A binder for this site on a bacterial TonB-dependent receptor has to cover a broad, largely hydrophobic stretch of β-strands and adjoining loops, without burying polar groups that are left with no partner. All structures and binding outcomes here come from computation, not measurement.

Target sequence: MDTTDYELWLAINGLSKHPGKEEQYNQENNGAGITVANGNNRLSIGQYQNSINRLSQYVDYLRELDLGYIKPGLAGGVVTGYGDPQPYILPNVAIGNDNYRANIRYTPEVDGVTPETWMLNFEYRLK

Starting minibinder: QIKKPSRAEIAEFLSDWLAMAKAMENYLKKAMDANEDGGDVFAFFFAGFPPDDDDDDDLDPEERKRKRLRDFRIFVAHALATHVAIIVFFLLQ

Predicted complex (target, then binder):
Amino acid sequence: MDTTDYELWLAINGLSKHPGKEEQYNQENNGAGITVANGNNRLSIGQYQNSINRLSQYVDYLRELDLGYIKPGLAGGVVTGYGDPQPYILPNVAIGNDNYRANIRYTPEVDGVTPETWMLNFEYRLK
Amino acid sequence: QIKKPSRAEIAEFLSDWLAMAKAMENYLKKAMDANEDGGDVFAFFFAGFPPDDDDDDDLDPEERKRKRLRDFRIFVAHALATHVAIIVFFLLQ
Repeated sequence: MDTTDYELWLAINGLSKHPGKEEQYNQENNGAGITVANGNNRLSIGQYQNSINRLSQYVDYLRELDLGYIKPGLAGGVVTGYGDPQPYILPNVAIGNDNYRANIRYTPEVDGVTPETWMLNFEYRLK
Repeated sequence: QIKKPSRAEIAEFLSDWLAMAKAMENYLKKAMDANEDGGDVFAFFFAGFPPDDDDDDDLDPEERKRKRLRDFRIFVAHALATHVAIIVFFLLQ
């Protein structure tokens, strides 16, 4: 990869929604991050206050398909702040343009594992 | 603006998508094998929850491992179907 062809983005974390369980979890996941992007490949690192009010740090890779203003994709990464570091894989949809985007991630409820969760952050292009 | 990617771009995306999902599945199998009692195997995704105390603890360890893998595969299938639906919808615009 030629690093002179990259984009640099500021990430602004974040909001979440846990339908039916809003009183159990922190849904204002304030934090920040940085994304380096080349084409449909995005690498992000950052932090946010997580659902149990601890600091989470993350690194992930997002692979997207460019449909214009909407970009479906799949993110894989590792996050801290919930005990041992945990890998994850999440469907992602980005909505935006060349300079601003909103990223929406989702997981359904999986018994014994996760409640249904919607996640939202924003990114602003620096370069 | 709507963009219509080429057939090759769509195929490469889906290939990469499936490779990422397969890599996570392989990780999950390995993590569950290293933990013979099936407890504390971290789900590939699920940061932020208290330790789980629901009915899964009633299963023997092998049944719990099979259930975890099945649940992961269902999640992947649902996510893949949703992504394909989005792609088809935008190709028809």

The 93-residue starting design is the first lead. It lays two helices across the target's strands, with Phe13, Trp17, Met20 and Met24 reaching out from helix 1, and Phe72, Phe75, His83, Ile87 and Phe90 from helix 2. Its N-terminal tail runs along the target loop from Asp66 to Tyr69, while a long, phenylalanine-rich loop connects the helices.

## Candidate 1

Ala21Leu, Met24Leu and Phe46Tyr are predicted to diminish binding sharply. In the lead, binder Met24 rests on target Pro87, Tyr88 and Ile89, Ala21 grazes target Leu74 and Ile89, and Phe46 has no consistent partner. Branched leucines may fit this helix face poorly, but the candidate cannot be placed reliably on the target, so the cause stays open.

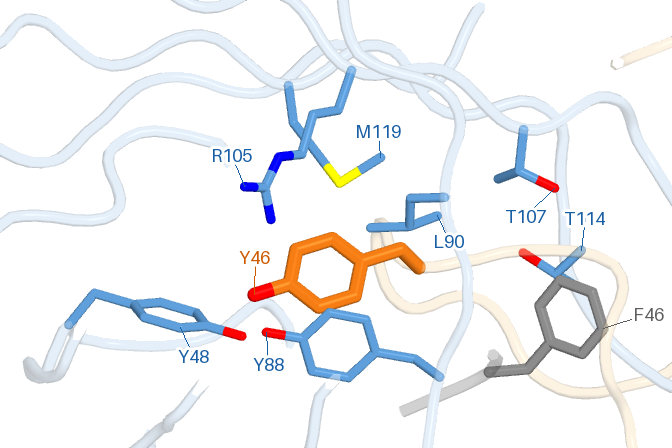
Phe46Tyr overlaid on the lead's pose, with the old side chain gray, the new one orange, and target residues including Tyr48, Arg105 and Met119 blue. These views use one predicted model apiece and draw its polar contacts as dashes; a bond that most other predictions lack is treated as absent in the text.

## Candidate 2

With Glu9Pro, Met20Leu and Phe45Tyr, the modelled interface deteriorates severely. No dependable pose remains to show what becomes of binder Met20's contacts with target Tyr61, Leu74 and Ala75, or Phe45's with target Thr107 and Thr114. Binder Glu9 only skims target Leu65, but proline lacks an amide hydrogen and could disturb helix 1.

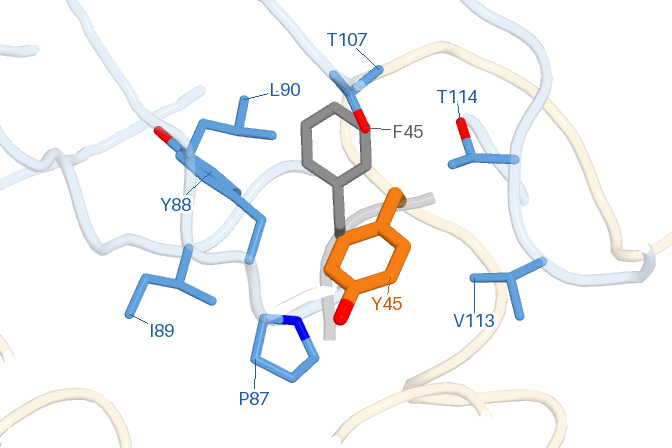
Phe45Tyr beside target Tyr88, Leu90, Thr107 and Thr114.

## Candidate 3

Combining Glu12Tyr, Ala21Tyr and Ile87Met brings a large drop in predicted binding. Binder Glu12 and Ala21 make only glancing contacts in the lead, while Ile87 sits against target Leu65. A tyrosine in place of the small alanine might crowd the interface, though the new complex is too uncertain to confirm this.

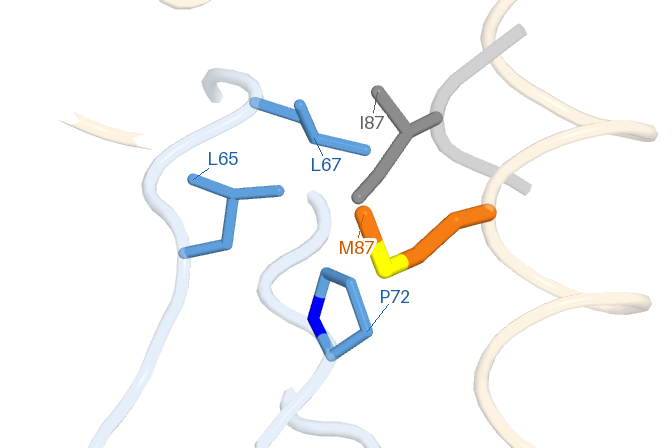
Ile87Met near target Leu65, Leu67 and Pro72.

## Candidate 4

Met24Phe, Phe45Pro and Phe49Tyr leave predicted binding about level, and the lead is kept. Binder Phe24 covers target Pro87, Tyr88 and Ile89 as methionine does. In the binder loop, position 45 moves from target Thr107 and Thr114 to Tyr88 and Leu90, and position 49 leaves target Val113, Thr114 and Pro115 for Ile52. Binder Phe44 takes over the threonines and Lys67 gains a salt bridge to target Asp111, so gains may offset losses.

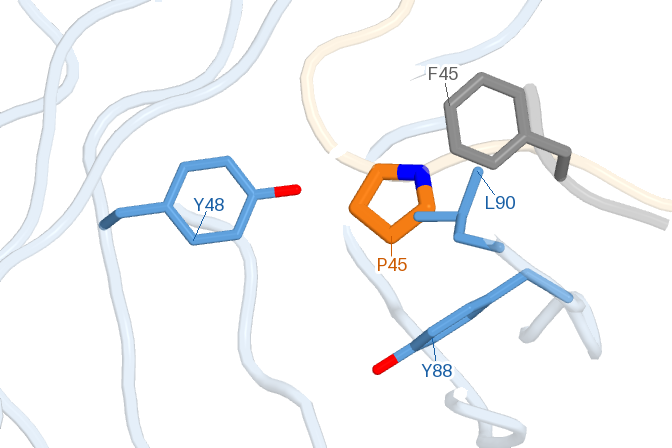
Phe45Pro with target Tyr48, Tyr88 and Leu90, the old binder overlaid on the new pose.

## Candidate 5

After Lys3Gln, Phe13Trp and Phe44Leu, predicted binding falls steeply and no credible pose emerges. Neutral glutamine cannot reproduce binder Lys3's salt bridge to target Asp66, and tryptophan may be too large for Phe13's place among target Arg63, Leu65, Pro72 and Gly73. Binder Phe44's contact with target Ile89 is also at stake, so no single swap can be blamed.

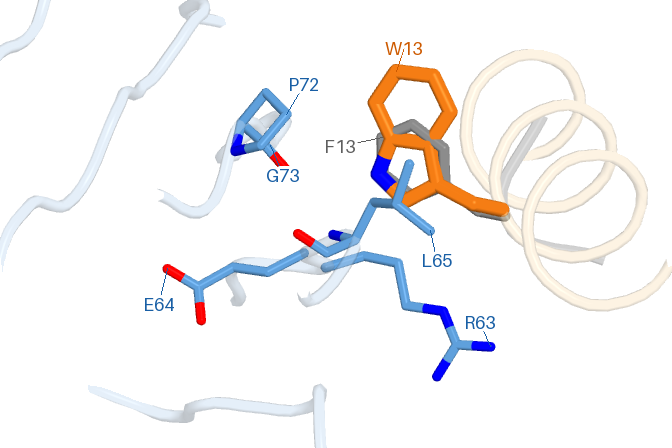
Phe13Trp among target Arg63, Glu64, Leu65, Pro72 and Gly73.

## Candidate 6

The swaps Gly48Trp and Phe49Leu make little difference to predicted binding and are not carried forward. Binder position 48 loses its backbone hydrogen bond to target Ser51, and the tryptophan merely brushes that serine and target Tyr82. Binder Leu49 still reaches target Thr114 and Pro115, although Phe45 lets go of the threonine. The added bulk apparently finds little to cover.

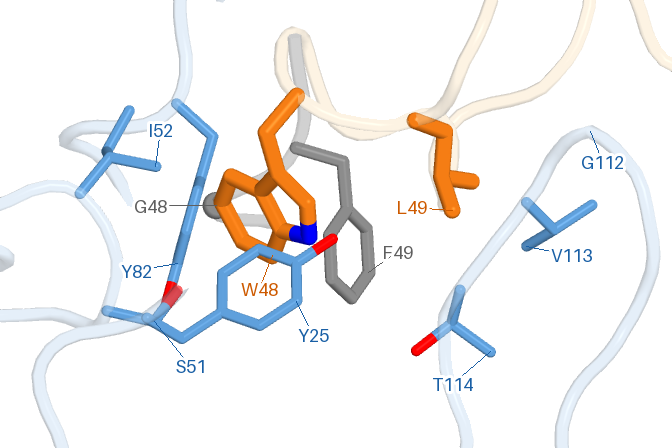
Gly48Trp and Phe49Leu near target Ser51, Tyr82 and Thr114, the old binder overlaid on the new pose.

## Candidate 7

Met24Gln with Ile74Leu is predicted to diminish binding greatly. Binder Gln24 hydrogen-bonds to the backbone of target Tyr88 and still meets Ile89, but gives up methionine's packing against target Pro87 and Tyr88. Binder Phe45 also loses target Thr114. Position 74 has no consistent target contact either way, which suggests, without isolating it, that a polar amide is a poor exchange for hydrophobic cover at 24.

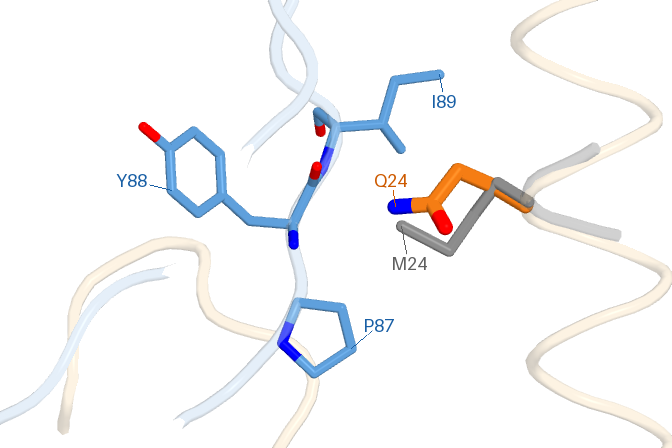
Met24Gln against target Pro87, Tyr88 and Ile89.

## Candidate 8

When Phe44Leu, Pro50Glu and Asp56Glu come together, the modelled interface deteriorates badly. Binder position 44 loses its packing and backbone hydrogen bond with target Ile89, and only grazes target Leu90 and Thr107. Binder Glu50 settles against target Tyr25 and Lys67 pairs with target Asp111, evidently without compensating. Binder Glu56, like the aspartate, has no regular partner.

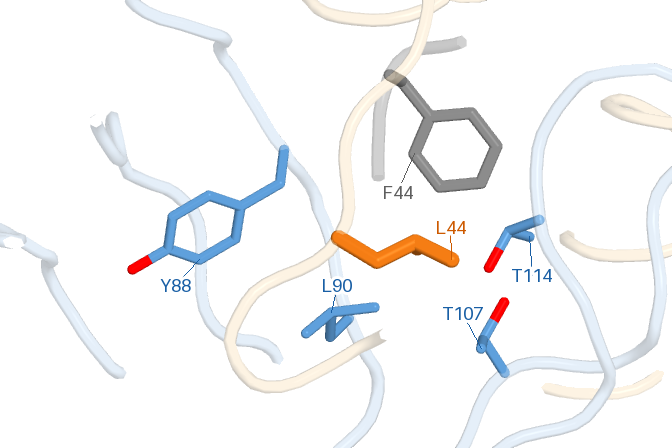
Phe44Leu with target Tyr88, Leu90, Thr107 and Thr114, the old binder overlaid on the new pose.

## Candidate 9

For Phe44Met and Asp54Asn, predicted binding is essentially unchanged, and the lead stays. Binder Met44 also abandons target Ile89, Asn54 loses faint contacts with target Asp111 and Gly112, and Lys67 again pairs with that aspartate. Losing the Ile89 contact is thus tolerable here, so that loss alone does not explain candidate 8.

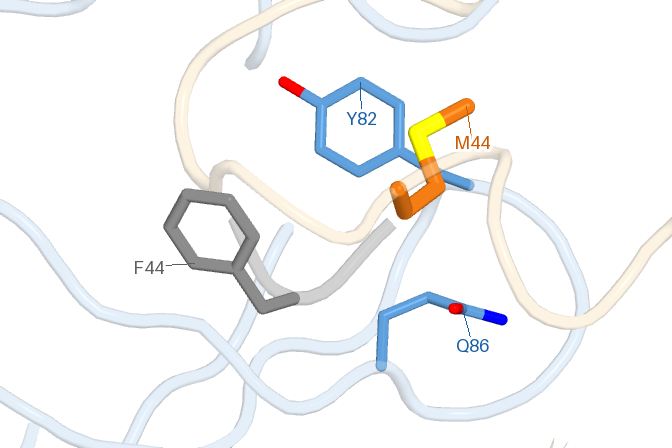
Phe44Met near target Tyr82 and Gln86, the old binder overlaid on the new pose.

## Candidate 10

Pro5Leu and Gly48Leu weaken predicted binding drastically, leaving the binder's placement uncertain. In the lead, binder Pro5 lies on target Leu65 and Leu67, and Gly48's backbone bonds to target Ser51. Since position 48 accepts tryptophan in candidate 6, suspicion leans toward losing proline's rigidity in the tail, although neither swap is tested alone.

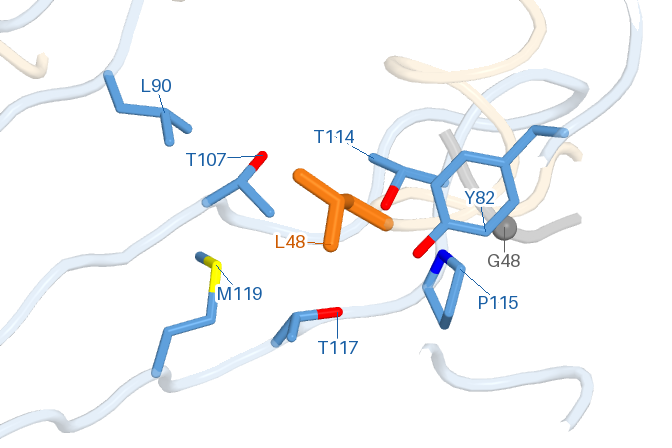
Gly48Leu overlaid on the lead's pose, near target Tyr82, Thr114, Pro115 and Met119.

## Candidate 11

Under Pro5Met, Ala47Trp and Phe90Met, the modelled interface deteriorates heavily, with no trustworthy pose. Binder Pro5 and Phe90 both meet target Leu67 in the lead, and the phenyl ring also covers target Tyr69 and Ile70. Flexible methionines may hold this patch less well. Tryptophan could also be awkward at binder position 47, where alanine only skims target Tyr82.

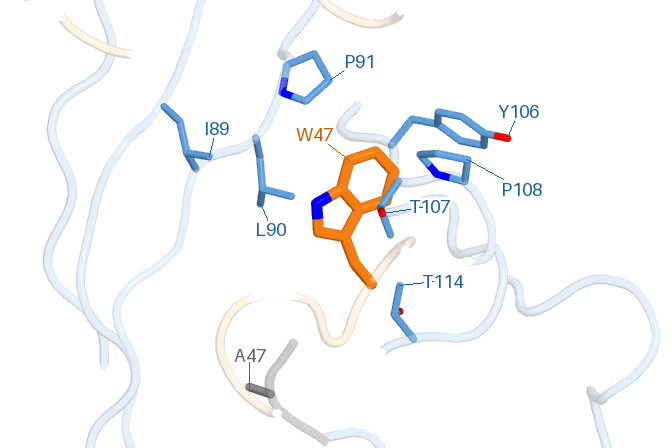
Ala47Trp overlaid on the lead's pose, beside target Ile89, Pro91, Thr107 and Pro108.

## Candidate 12

Gly39Met and Phe49Pro are predicted to boost binding, and this candidate becomes the current lead. Binder position 49 leaves target Val113, Thr114 and Pro115 to nestle against Ile52 and Tyr82, with a backbone hydrogen bond to target Tyr25. Binder Phe45 trades target Thr114 for packing and a backbone hydrogen bond with Tyr48, and binder Ile10 reaches target Leu65. Proline may steer the loop into a better-fitting shape. Binder Met39 makes no lasting target contact, but could help indirectly.

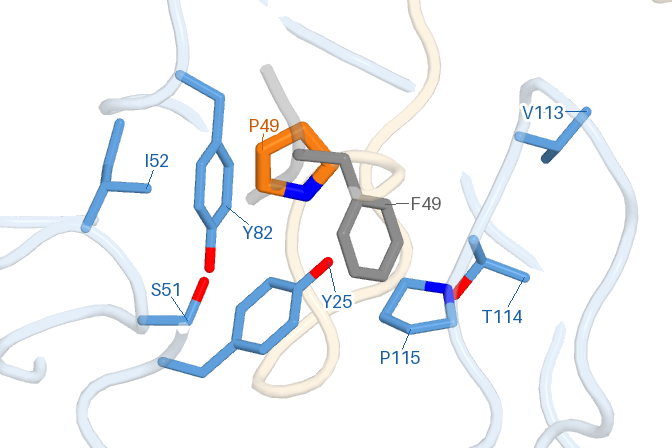
Phe49Pro with target Tyr25, Ile52, Tyr82 and Val113 to Pro115.

## Candidate 13

Adding Pro5Ala and Met20Phe to the new lead cuts predicted binding severely, and the complex can no longer be modelled with confidence. Alanine offers target Leu65 and Leu67 less surface than proline, while a rigid ring may not fit where methionine bends against target Tyr61, Leu74 and Ala75. Either or both could be responsible.

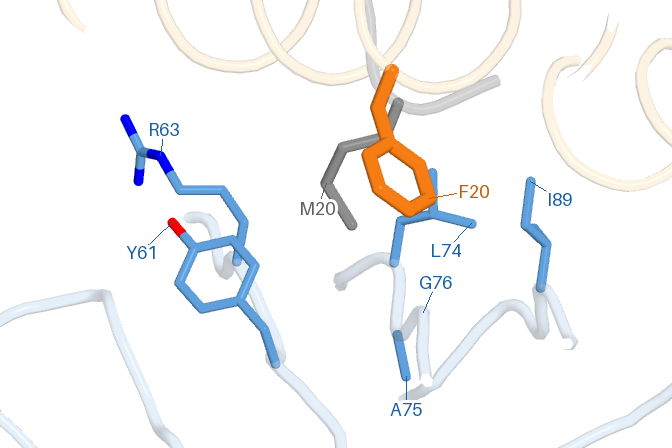
Met20Phe beside target Tyr61, Leu74 and Ala75.

## Candidate 14

With Phe45Tyr and Ile87Leu, the modelled interface deteriorates. Binder Tyr45 keeps the backbone hydrogen bonds to target Tyr48 and Tyr82, and still lies among target Tyr58, Tyr88, Leu90, Arg105 and Met119, but its packing against Tyr48 disappears. Binder Leu87 retains target Leu65, while Ile10 loses it. Small mismatches of shape may outweigh new contacts from binder Asp56 to target Gly112 and from binder Phe75 to target Ile89.

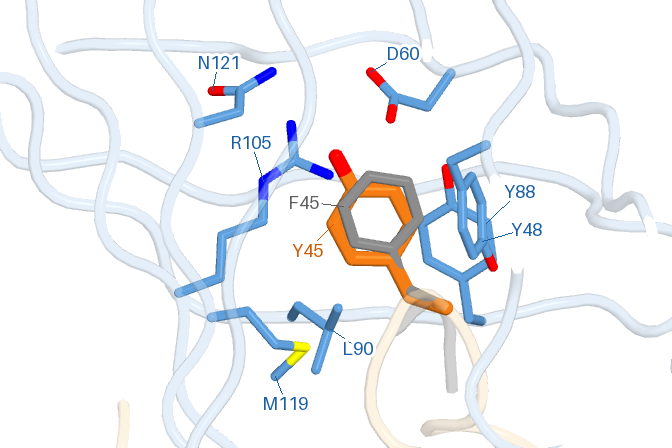
Phe45Tyr among target Tyr48, Tyr88, Leu90, Arg105 and Met119.

## Candidate 15

Asp40Pro, Val41Ser and Phe75Tyr improve the modelled interface, and all three join the current lead. Binder Tyr75 keeps target Thr107 and Pro108, exchanges Pro91 for Ile89, and hydrogen-bonds to the Ile89 backbone. Its hydroxyl plausibly satisfies a polar backbone group while the ring preserves hydrophobic cover. Binder position 41 loses its backbone bond to target Gln86, and Pro40 has no consistent partner, yet either may help shape the loop, so the credit cannot be divided.

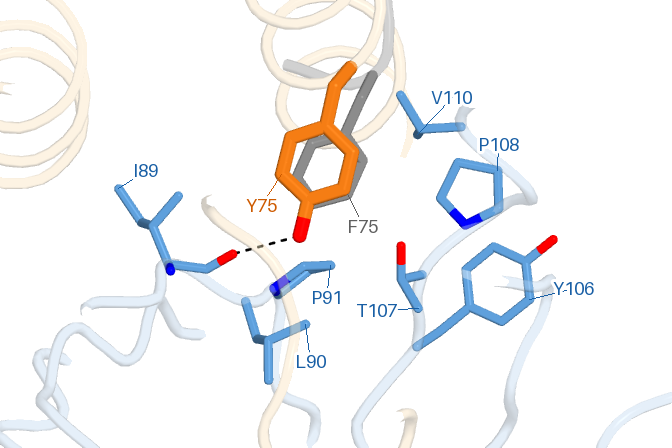
Phe75Tyr near target Ile89, Pro91, Thr107 and Pro108.

## Candidate 16

Tyr27Arg, Phe45Asn and Ala47Asn are predicted to diminish binding by a wide margin. Binder Asn45 gives up the tyrosine-rich pocket that phenylalanine fills and instead hydrogen-bonds to target Thr114. Binder Arg27 hardly reaches target Pro87, and position 47 loses target Thr117 and shifts its backbone bond from target His18 to Ser51. Binder Phe42 also loses its backbone pairing with target Ile89. The more polar loop seems to rearrange, gaining contacts that fail to replace the buried ring.

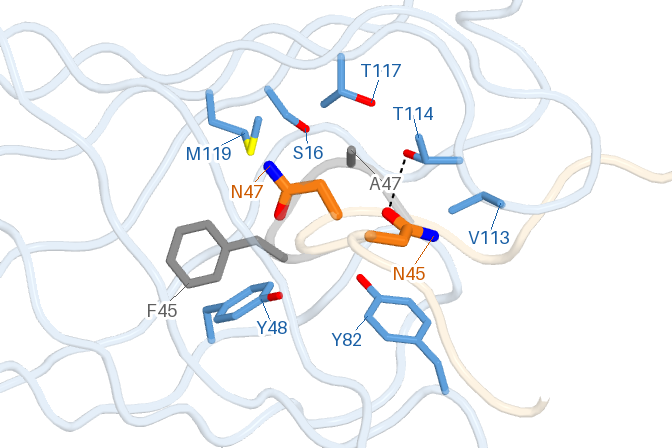
Phe45Asn and Ala47Asn with target Tyr48, Tyr82, Thr114 and Met119, the old binder overlaid on the new pose.

## The resulting design

The best design overall is candidate 15, which carries Gly39Met, Asp40Pro, Val41Ser, Phe49Pro and Phe75Tyr. It is predicted to bind better than the start, with a confidently modelled interface.

Final sequence: QIKKPSRAEIAEFLSDWLAMAKAMENYLKKAMDANEDGMPSFAFFFAGPPPDDDDDDDLDPEERKRKRLRDFRIYVAHALATHVAIIVFFLLQ

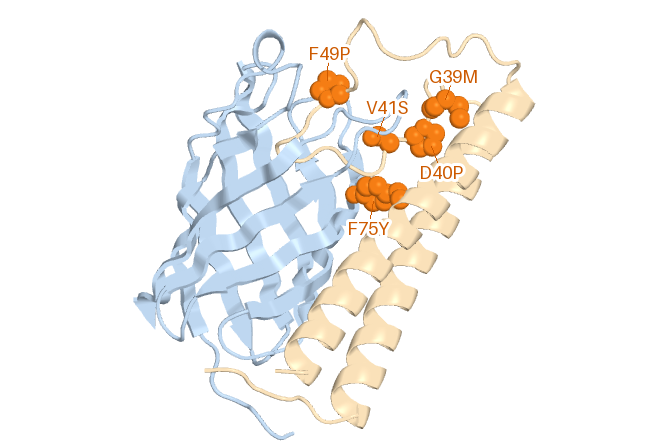
The whole final complex, with the target pale blue, the binder pale orange and the side chains that differ from the start as orange spheres.

## What the target wants

The predictions favor hydrophobic helix faces over the target's strands: binder Phe13, Trp17, Met20, Ile87 and Phe90, with methionine or possibly phenylalanine at 24. Binder Pro5 rests on the target's leucines, and Lys3 and Asp16 complement target Asp66 and Arg63. Polar side chains suit places where they can reach target backbone, as binder Tyr75 does at Ile89 and His83 at Gly73.

In the binder's long loop, the favored arrangement has Pro49 against target Ile52 and Tyr82, the Phe42 backbone paired with target Ile89, and the rings of Phe45 and Phe46 against target Tyr48 and Met119.

The models disfavor combinations that replace binder Pro5 or Met20, enlarge Ala21, or put polar amides at 24 or 45, where a new hydrogen bond does not appear to repay lost packing. Because every candidate combines swaps, these are tendencies, not proven effects of single residues.